Mutating a nanobody against a DUF1617 family protein

The target is a DUF1617 family protein from Bacillaceae.

Target sequence: MNVSIKHAYLGQVTSLLFDLALKGKESRHRTRFIKLLTERSQDVEEQRKALAEEHAEKDSDGKPAVENEKYVIVDQQAFHDDYEELLNESFVIDGGDHQEMLKTIKRVLDECDKNFSGQEAVVYDYICEQFEGGDE

Starting nanobody, numbered sequentially along the chain: EVQLVESGGGLVQPGGSLRLSCAASGYTSGIDWMGWYRQAPGKGREFVAAINSGEYLFYADSVKGRFTISRDNSKNTVYLQMNSLRAEDTAVYYCAARLILDLRRLYWGQGTQVTVSS

In silico complex, binder last:
């Protein structure tokens, strides 16, 4: 089973799963899965920081311009295009050692009786769909 | 949904200052950035400034050096400090937000009037 999650969804999926009331094996496997998502999210955040620094206005010494500890971006569209590309890339979780964890998460999602609405429902539908395609 | 509420508009003389606030509520965890647009009478909306919770911000050339955008991360609130105001800054100022899951759509507040008049 392979599960593919777009970078844009990592935080929202993490929050959704974190809020589920689970116990025993389901809770342990959910925590392990969230750890994987969180570690990848930290990497994506570092890549975003590198993009912001790359697109930042530079002073005469070639150093990035900073206002209130934030990079001042010169070309909004160029930065946004690179950032969108990063967000549309996917984190792939291969079964292997994760096979039983992934099966547990699929079952938790399939058997979830929590009501989701609005954007949270969009996130729920998205993550369920990623597990439906993951029987390899 | 996300809801955006602006405040702080008003009447000011040229060379004066105003500070706008925008508070976000609802689905705020999905916000990628917040910012400001403005619309003068008979014109389209134009970008003013934006900031995200992380590491970057933007200014339109027409306001750079006079306006400062900032964010209170604990309250999901952004501010626009407008200094050295000019008659051409007269507009309705709209708060805007972009969600990380819907990168092509902006969510809008109701707008707040800023009038610079001698």
């Amino acid at each position: 089973m392979n599960v593919s999650i777009k970078h844009a969804y990592l935080g929202q999926v993490t929050s959704l799963l974190f809020d589920l009331a689970l116990k025993g094996k389901e809770s342990r496997h959910r925590t392990r899965f969230i750890k994987l998502l969180t570690e990848r999210s930290q990497d994506v955040e570092e890549q975003r920081k590198a993009l912001a620094e790359e697109h930042a206005e530079k002073d005469s010494d070639g150093k990035p311009a900073v206002e209130n500890e934030k990079y001042v971006i010169v070309d909004q569209q160029a930065f946004h295009d690179d950032y969108e590309e990063l967000l549309n890339e996917s984190f792939v979780i291969d079964g292997g050692d994760h096979q039983e964890m992934l099966k547990t998460i699929k079952r938790v999602l399939d058997e979830c009786d929590k009501n989701f609405s609005g954007q949270e429902a969009v996130v729920y539908d998205y993550i369920c769909e990623q597990f439906e395609g993951g029987d390899e | 949904e996300v809801q955006l509420v602006e405040s702080g508009g008003g009447l000011v003389q040229p060379g004066g200052s105003l500070r706008l606030s925008c508070a976000a509520s609802g689905y705020t965890s999905g916000i990628d950035w917040m910012g400001w647009y403005r619309q003068a009478p008979g014109k389209g909306r134009e970008f003013v400034a934006a900031i995200n919770s992380g590491e970057y911000l933007f200014y339109a050339d027409s306001v750079k050096g006079r306006f400062t955008i900032s964010r209170d991360n604990s309250k999901n609130t952004v501010y626009l400090q407008m200094n050295s105001l000019r008659a051409e800054d007269t507009a309705v100022y709209y708060c805007a937000a972009r969600l990380i899951l819907d990168l092509r759509r902006l969510y809008w507040g109701q707008g707040t009037q800023v009038t610079v008049s001698s």

Every structure and effect described here comes from a computed prediction of the interface, not from measurement.

Problem: With the starting nanobody as the template, what does N52D in CDR2 do?

Solution: The modelled interface improves. N52 only grazes target R48 and K70, whereas D52 forms a salt bridge with target R48. Binder E55 also gains a salt bridge to target K70. Aspartate adds negative charge with almost no change in size, which probably suits this basic patch. N52D joins the template.

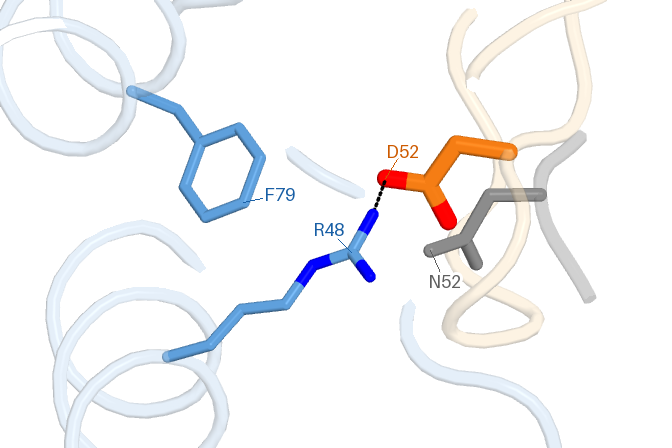
N52D beside target R48 and F79, with the old side chain gray, the new one orange and target residues blue. These views use one predicted model apiece and draw its polar contacts as dashes; only those that persist from model to model count as bonds in the text.

Problem: What happens when CDR3 receives I100L and D102F together?

Solution: The modelled interface deteriorates sharply, and the template stays. I100 rests against target A8 and L87, while L100 keeps only the latter contact. D102 has no stable partner, and F102 reaches target Q119. The reshaped aliphatic side chain or the swap of charge for an aromatic ring could be responsible, but this mutant cannot separate them.

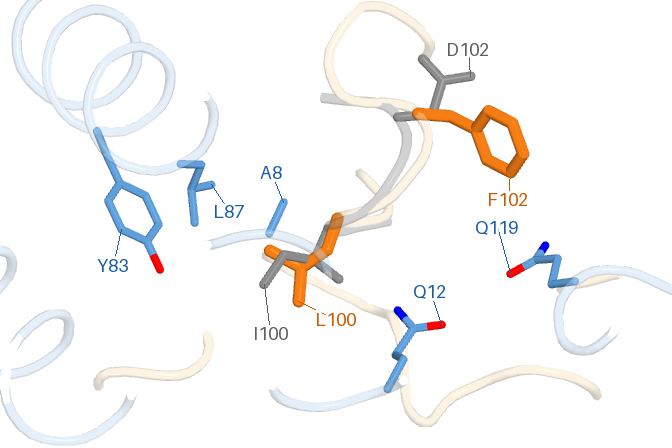
I100L and D102F with target A8, Q12, Y83, L87 and Q119.

Problem: How does the CDR3 pair I100V and L101I fare?

Solution: It improves the modelled interface. V100 keeps target L87 and gives up A8, while I101 keeps target Y9 and gives up Q12. Elsewhere, binder L99 meets target Q119, binder L103 meets target Y83, and binder Y59 gains a backbone hydrogen bond to target Q76. Binder F47 and Y56 lose touch with target Q76 and F79, respectively. The two beta-branched side chains may let the loop settle more favorably, though neither can be credited alone. Both enter the template.

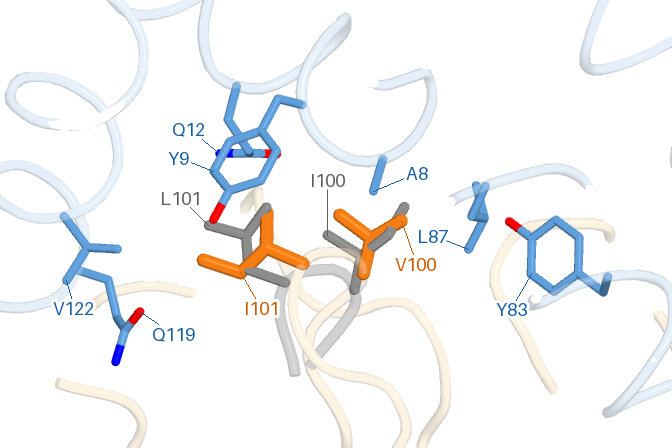
I100V and L101I among target residues including A8, Y9, Q12 and L87.

Problem: What follows from D52V and Y56R in CDR2?

Solution: The modelled interface deteriorates greatly, so neither is kept. In the template, D52 pairs with target R48, and Y56 lies against target R48, A52, Y71 and I73. The mutant docks differently, with V52 on target V122 and R56 forming salt bridges to target D125 and E129. Removing an acid and adding a base near target R48 plausibly disfavors the original placement.

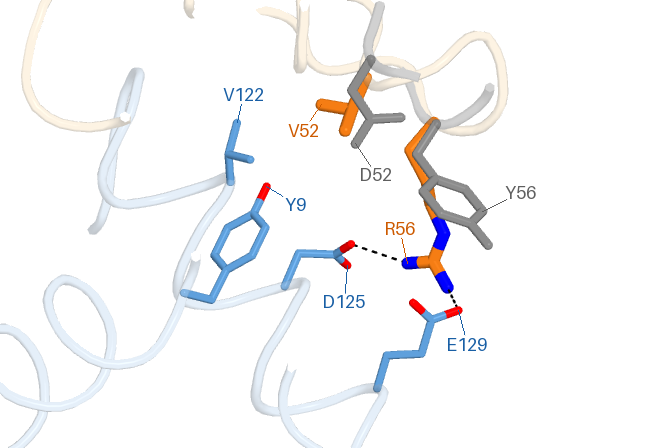
D52V and Y56R, with the old binder laid onto the new pose, near target Y9, V122, D125 and E129.

Problem: What is the effect of placing a charge in CDR3 with I101E?

Solution: The modelled interface deteriorates severely, and I101 stays. The isoleucine packs against target Y9, but the mutant cannot be placed with confidence, so its contacts are unknown. A carboxylate is probably a poor substitute for a hydrophobic group beside that ring.

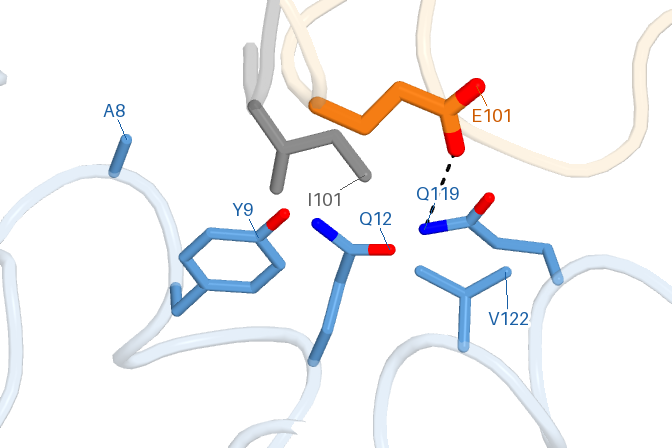
I101E with target A8, Y9, Q12, Q119 and V122.

Problem: How does the template respond to G54W and Y59D in CDR2?

Solution: Its modelled interface deteriorates markedly, and both are discarded. G54 just brushes target R48. W54 lies against target E45 and R48, but binder S53 and Y56 lose their contacts with that arginine. Y59 hydrogen-bonds to target E67 and Q76 and touches target V72, whereas D59 puts a negative charge close to target E67. Crowding and repulsion may both contribute.

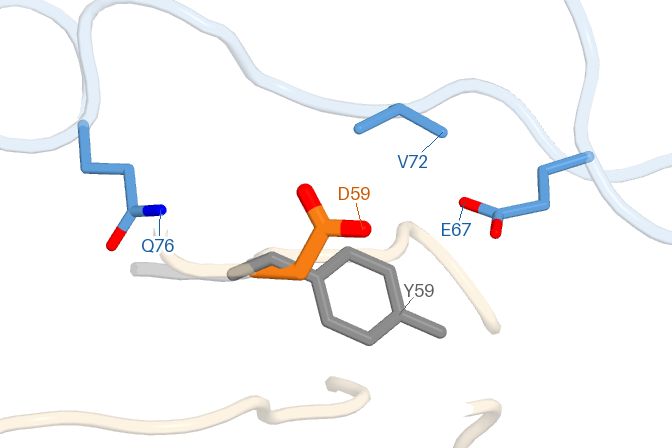
Y59D with target E67, V72 and Q76.

Problem: What comes of combining L57Q in CDR2 with L99V in CDR3?

Solution: The modelled interface deteriorates steeply, leaving the template unchanged. L57 sits against target E67, K70 and V72 and pairs its backbone with target Y71 and I73, while L99 touches target Q119. No reliable pose emerges for the mutant. A polar glutamine may unsettle the packing around the paired backbones, although the shorter valine could matter too.

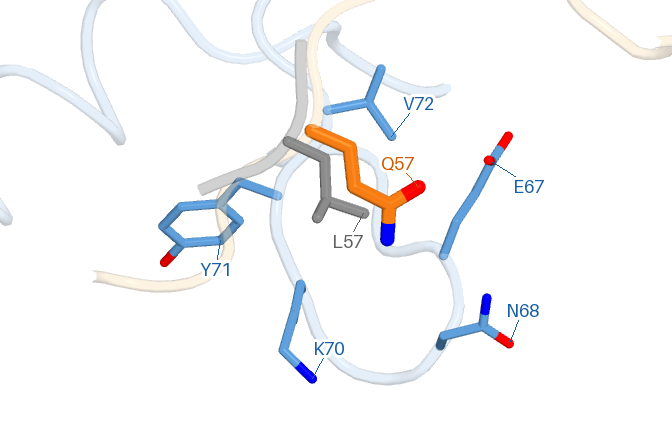
L57Q with target E67, N68, K70, Y71 and V72.

Problem: What does R105H in CDR3 do?

Solution: The modelled interface is about the same, and the template keeps R105. Neither arginine nor histidine makes a lasting contact with the target, which probably explains the tolerance, even though binder L103 loses its contact with target Y83.

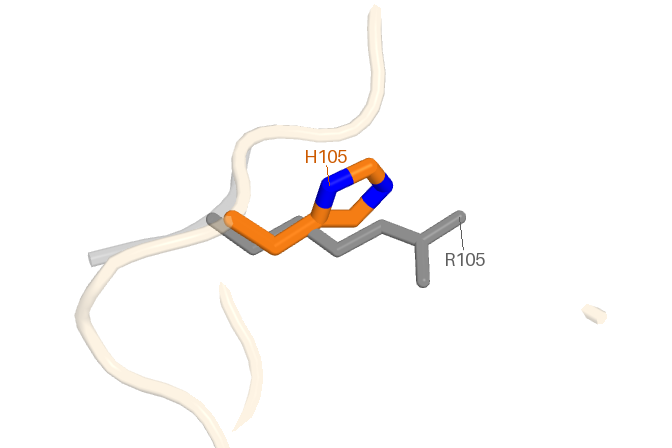
R105H, with no target residue close enough to be drawn.

Problem: What happens when G30N adds a side chain to CDR1?

Solution: The modelled interface deteriorates greatly, so glycine remains. G30 hardly reaches target Q12, while N30 packs against it, and binder L103 parts from target Y83. These contacts do not explain so large an effect, since R105H loses the same tyrosine contact at no evident cost.

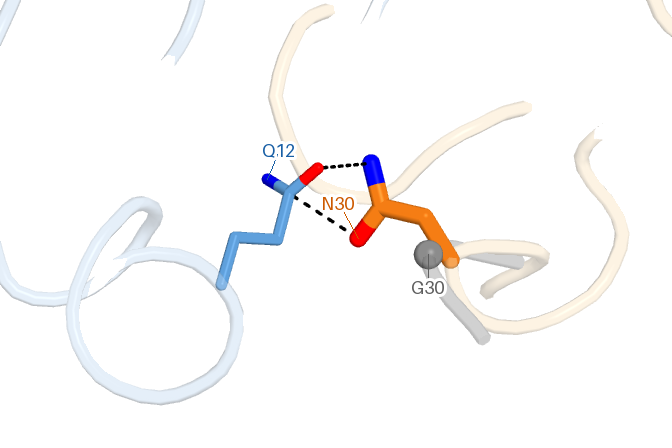
G30N beside target Q12.

Problem: How does Y27S, also in CDR1, turn out?

Solution: The modelled interface deteriorates heavily, and the mutant is set aside. Y27 hydrogen-bonds to target Q12 and lies on target Q119 and E120, of which serine retains only Q119. Binder D32 loses its hydrogen bond to target Y83, and binder Y59 releases target V72 and Q76, although binder F47 and R98 gain contacts. Serine is probably too short to span the surface that tyrosine covers.

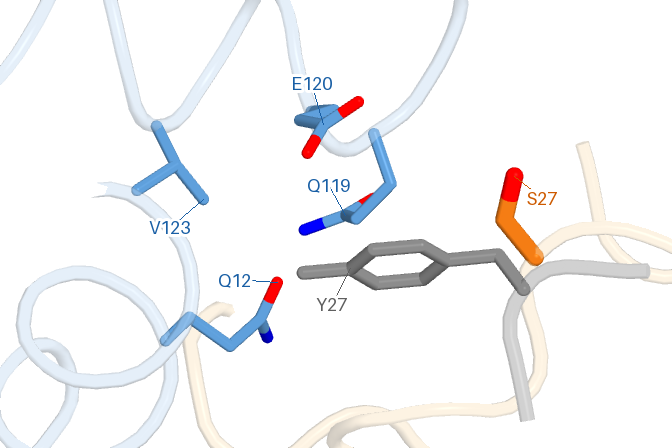
Y27S with target Q12, Q119, E120 and V123.

Problem: What do E55M and Y59T do together in CDR2?

Solution: With this pair the modelled interface deteriorates sharply, and the template stands. The mutant's placement is too uncertain to assign contacts. Methionine cannot reproduce the salt bridge from E55 to target K70, and threonine probably lacks the reach of Y59 toward target E67 and V72. Either loss might account for the result.

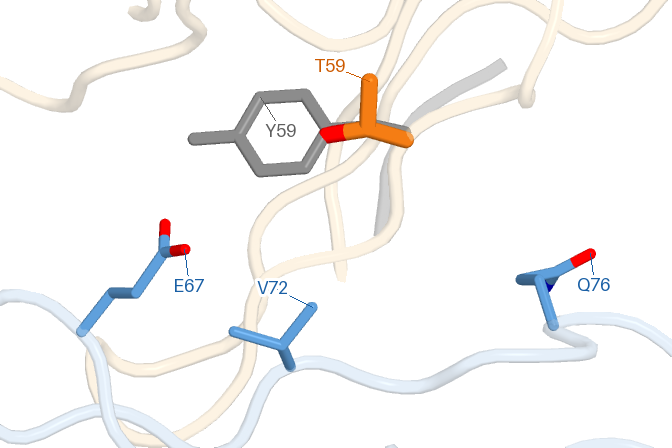
Y59T with target E67, V72 and Q76.

Problem: What is the effect of G54P alone in CDR2?

Solution: The modelled interface deteriorates strongly, so G54 is retained. A glancing contact with target R48 gives way to one with target E45. Binder F47 gains a contact with target Q76, but hydrogen bonds vanish from binder S53 to target R48 and from binder Y59 to target Q76. The mutant carrying G54W also loses the S53 bond, suggesting that this turn depends on glycine's small size or backbone freedom.

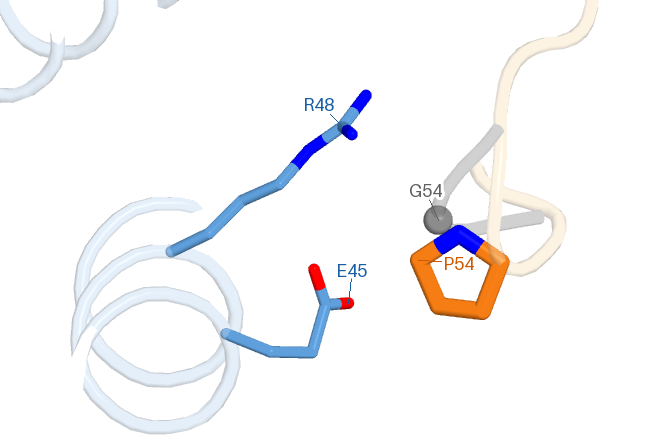
G54P with target E45 and R48.

Problem: What results from exchanging hydrophobic residues in CDR2 with F58L?

Solution: The modelled interface deteriorates drastically, and F58 stays. Its ring nestles against target I73, Q76 and F79, whereas the leucine mutant yields no trustworthy pose. The site seems to need the breadth and flatness of a ring as well as hydrophobicity.

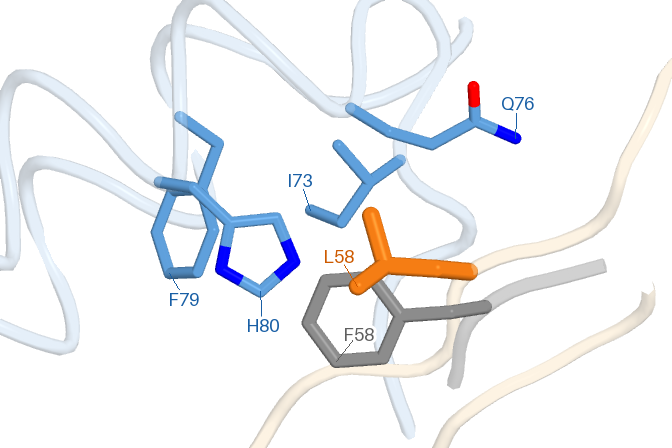
F58L with target I73, Q76, F79 and H80.

Problem: How does L103S in CDR3 fare?

Solution: The modelled interface deteriorates by a wide margin, and leucine is kept. L103 fits against target H80, Y83, E84 and L87 along a helix. S103 instead makes a backbone hydrogen bond to target H80 and a hydrogen bond to target E84. Binder F47, Y56 and R98 gain packing, while binder D32 and Y59 lose hydrogen bonds to target Y83 and Q76, respectively. The new contacts apparently cannot replace leucine's nonpolar bulk.

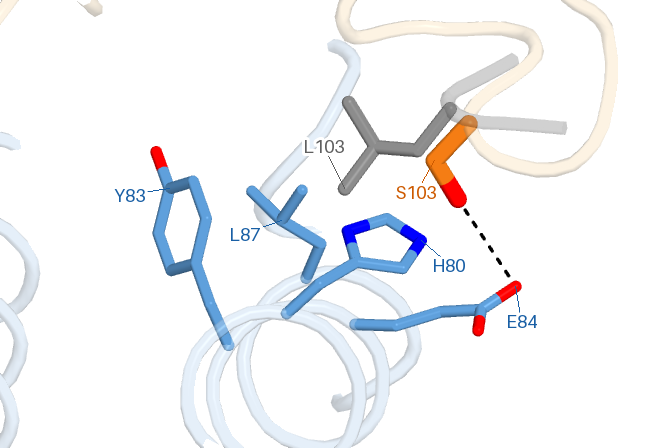
L103S with target H80, Y83, E84 and L87.

Problem: What happens with S53G in CDR2?

Solution: The modelled interface deteriorates greatly, and the template keeps serine. S53 hydrogen-bonds to target R48, while G53 has no consistent partner. The salt bridge from binder E55 to target K70 also disappears, as does the backbone hydrogen bond from binder Y59 to target Q76. A second glycine next to binder G54 may leave the loop too loose.

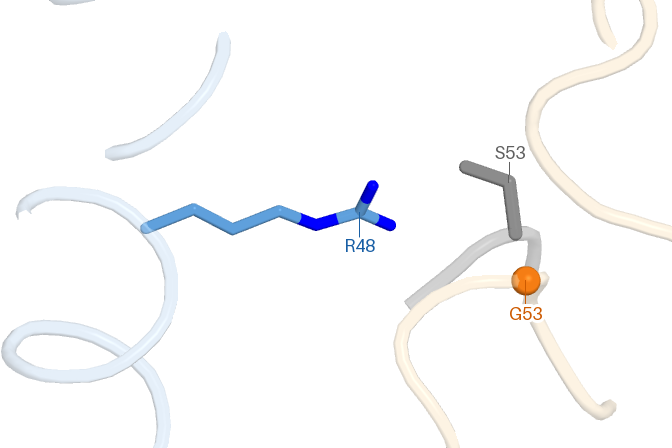
S53G beside target R48.

The best design overall carries N52D, I100V and L101I. Its modelled interface is confidently predicted and greatly improved over the start.

Final sequence: EVQLVESGGGLVQPGGSLRLSCAASGYTSGIDWMGWYRQAPGKGREFVAAIDSGEYLFYADSVKGRFTISRDNSKNTVYLQMNSLRAEDTAVYYCAARLVIDLRRLYWGQGTQVTVSS

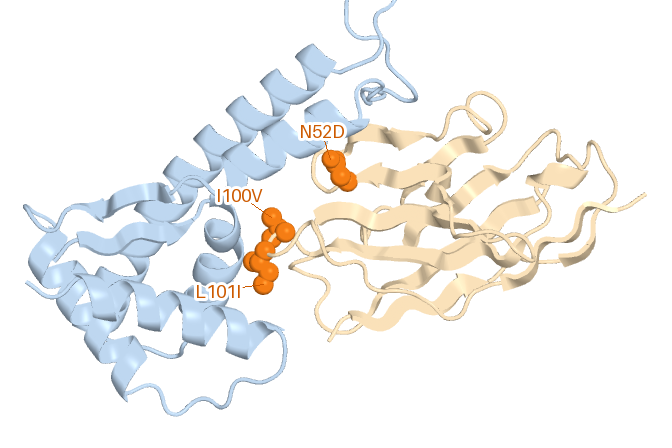
The final complex, with the target pale blue, the binder pale orange and the side chains from N52D, I100V and L101I as orange spheres.

Against this target, the predictions favor acidic and hydrogen-bonding groups around its basic patch: binder D32, D52 and S53 at target R48, and binder E55 at target K70. Beside these, they favor large aromatic or aliphatic side chains at binder Y56, L57, F58 and Y59, with the L57 backbone paired to the target loop at Y71 and I73.

On the target's helices, they favor binder Y27 spanning target Q12, Q119 and E120, the compact hydrophobic pair V100 and I101 at target L87 and Y9, and binder L103 along target H80 to L87. Binder K64 and R104 add salt bridges to target E57 and E84, though no mutant tests them.

The predictions argue against shrinking binder Y27, S53, F58 or L103, replacing binder G30 or G54, or putting an acid at binder position 101. More tentatively, since the evidence comes from double mutants, they also disfavor a positive charge near target R48 or a negative one near target E67.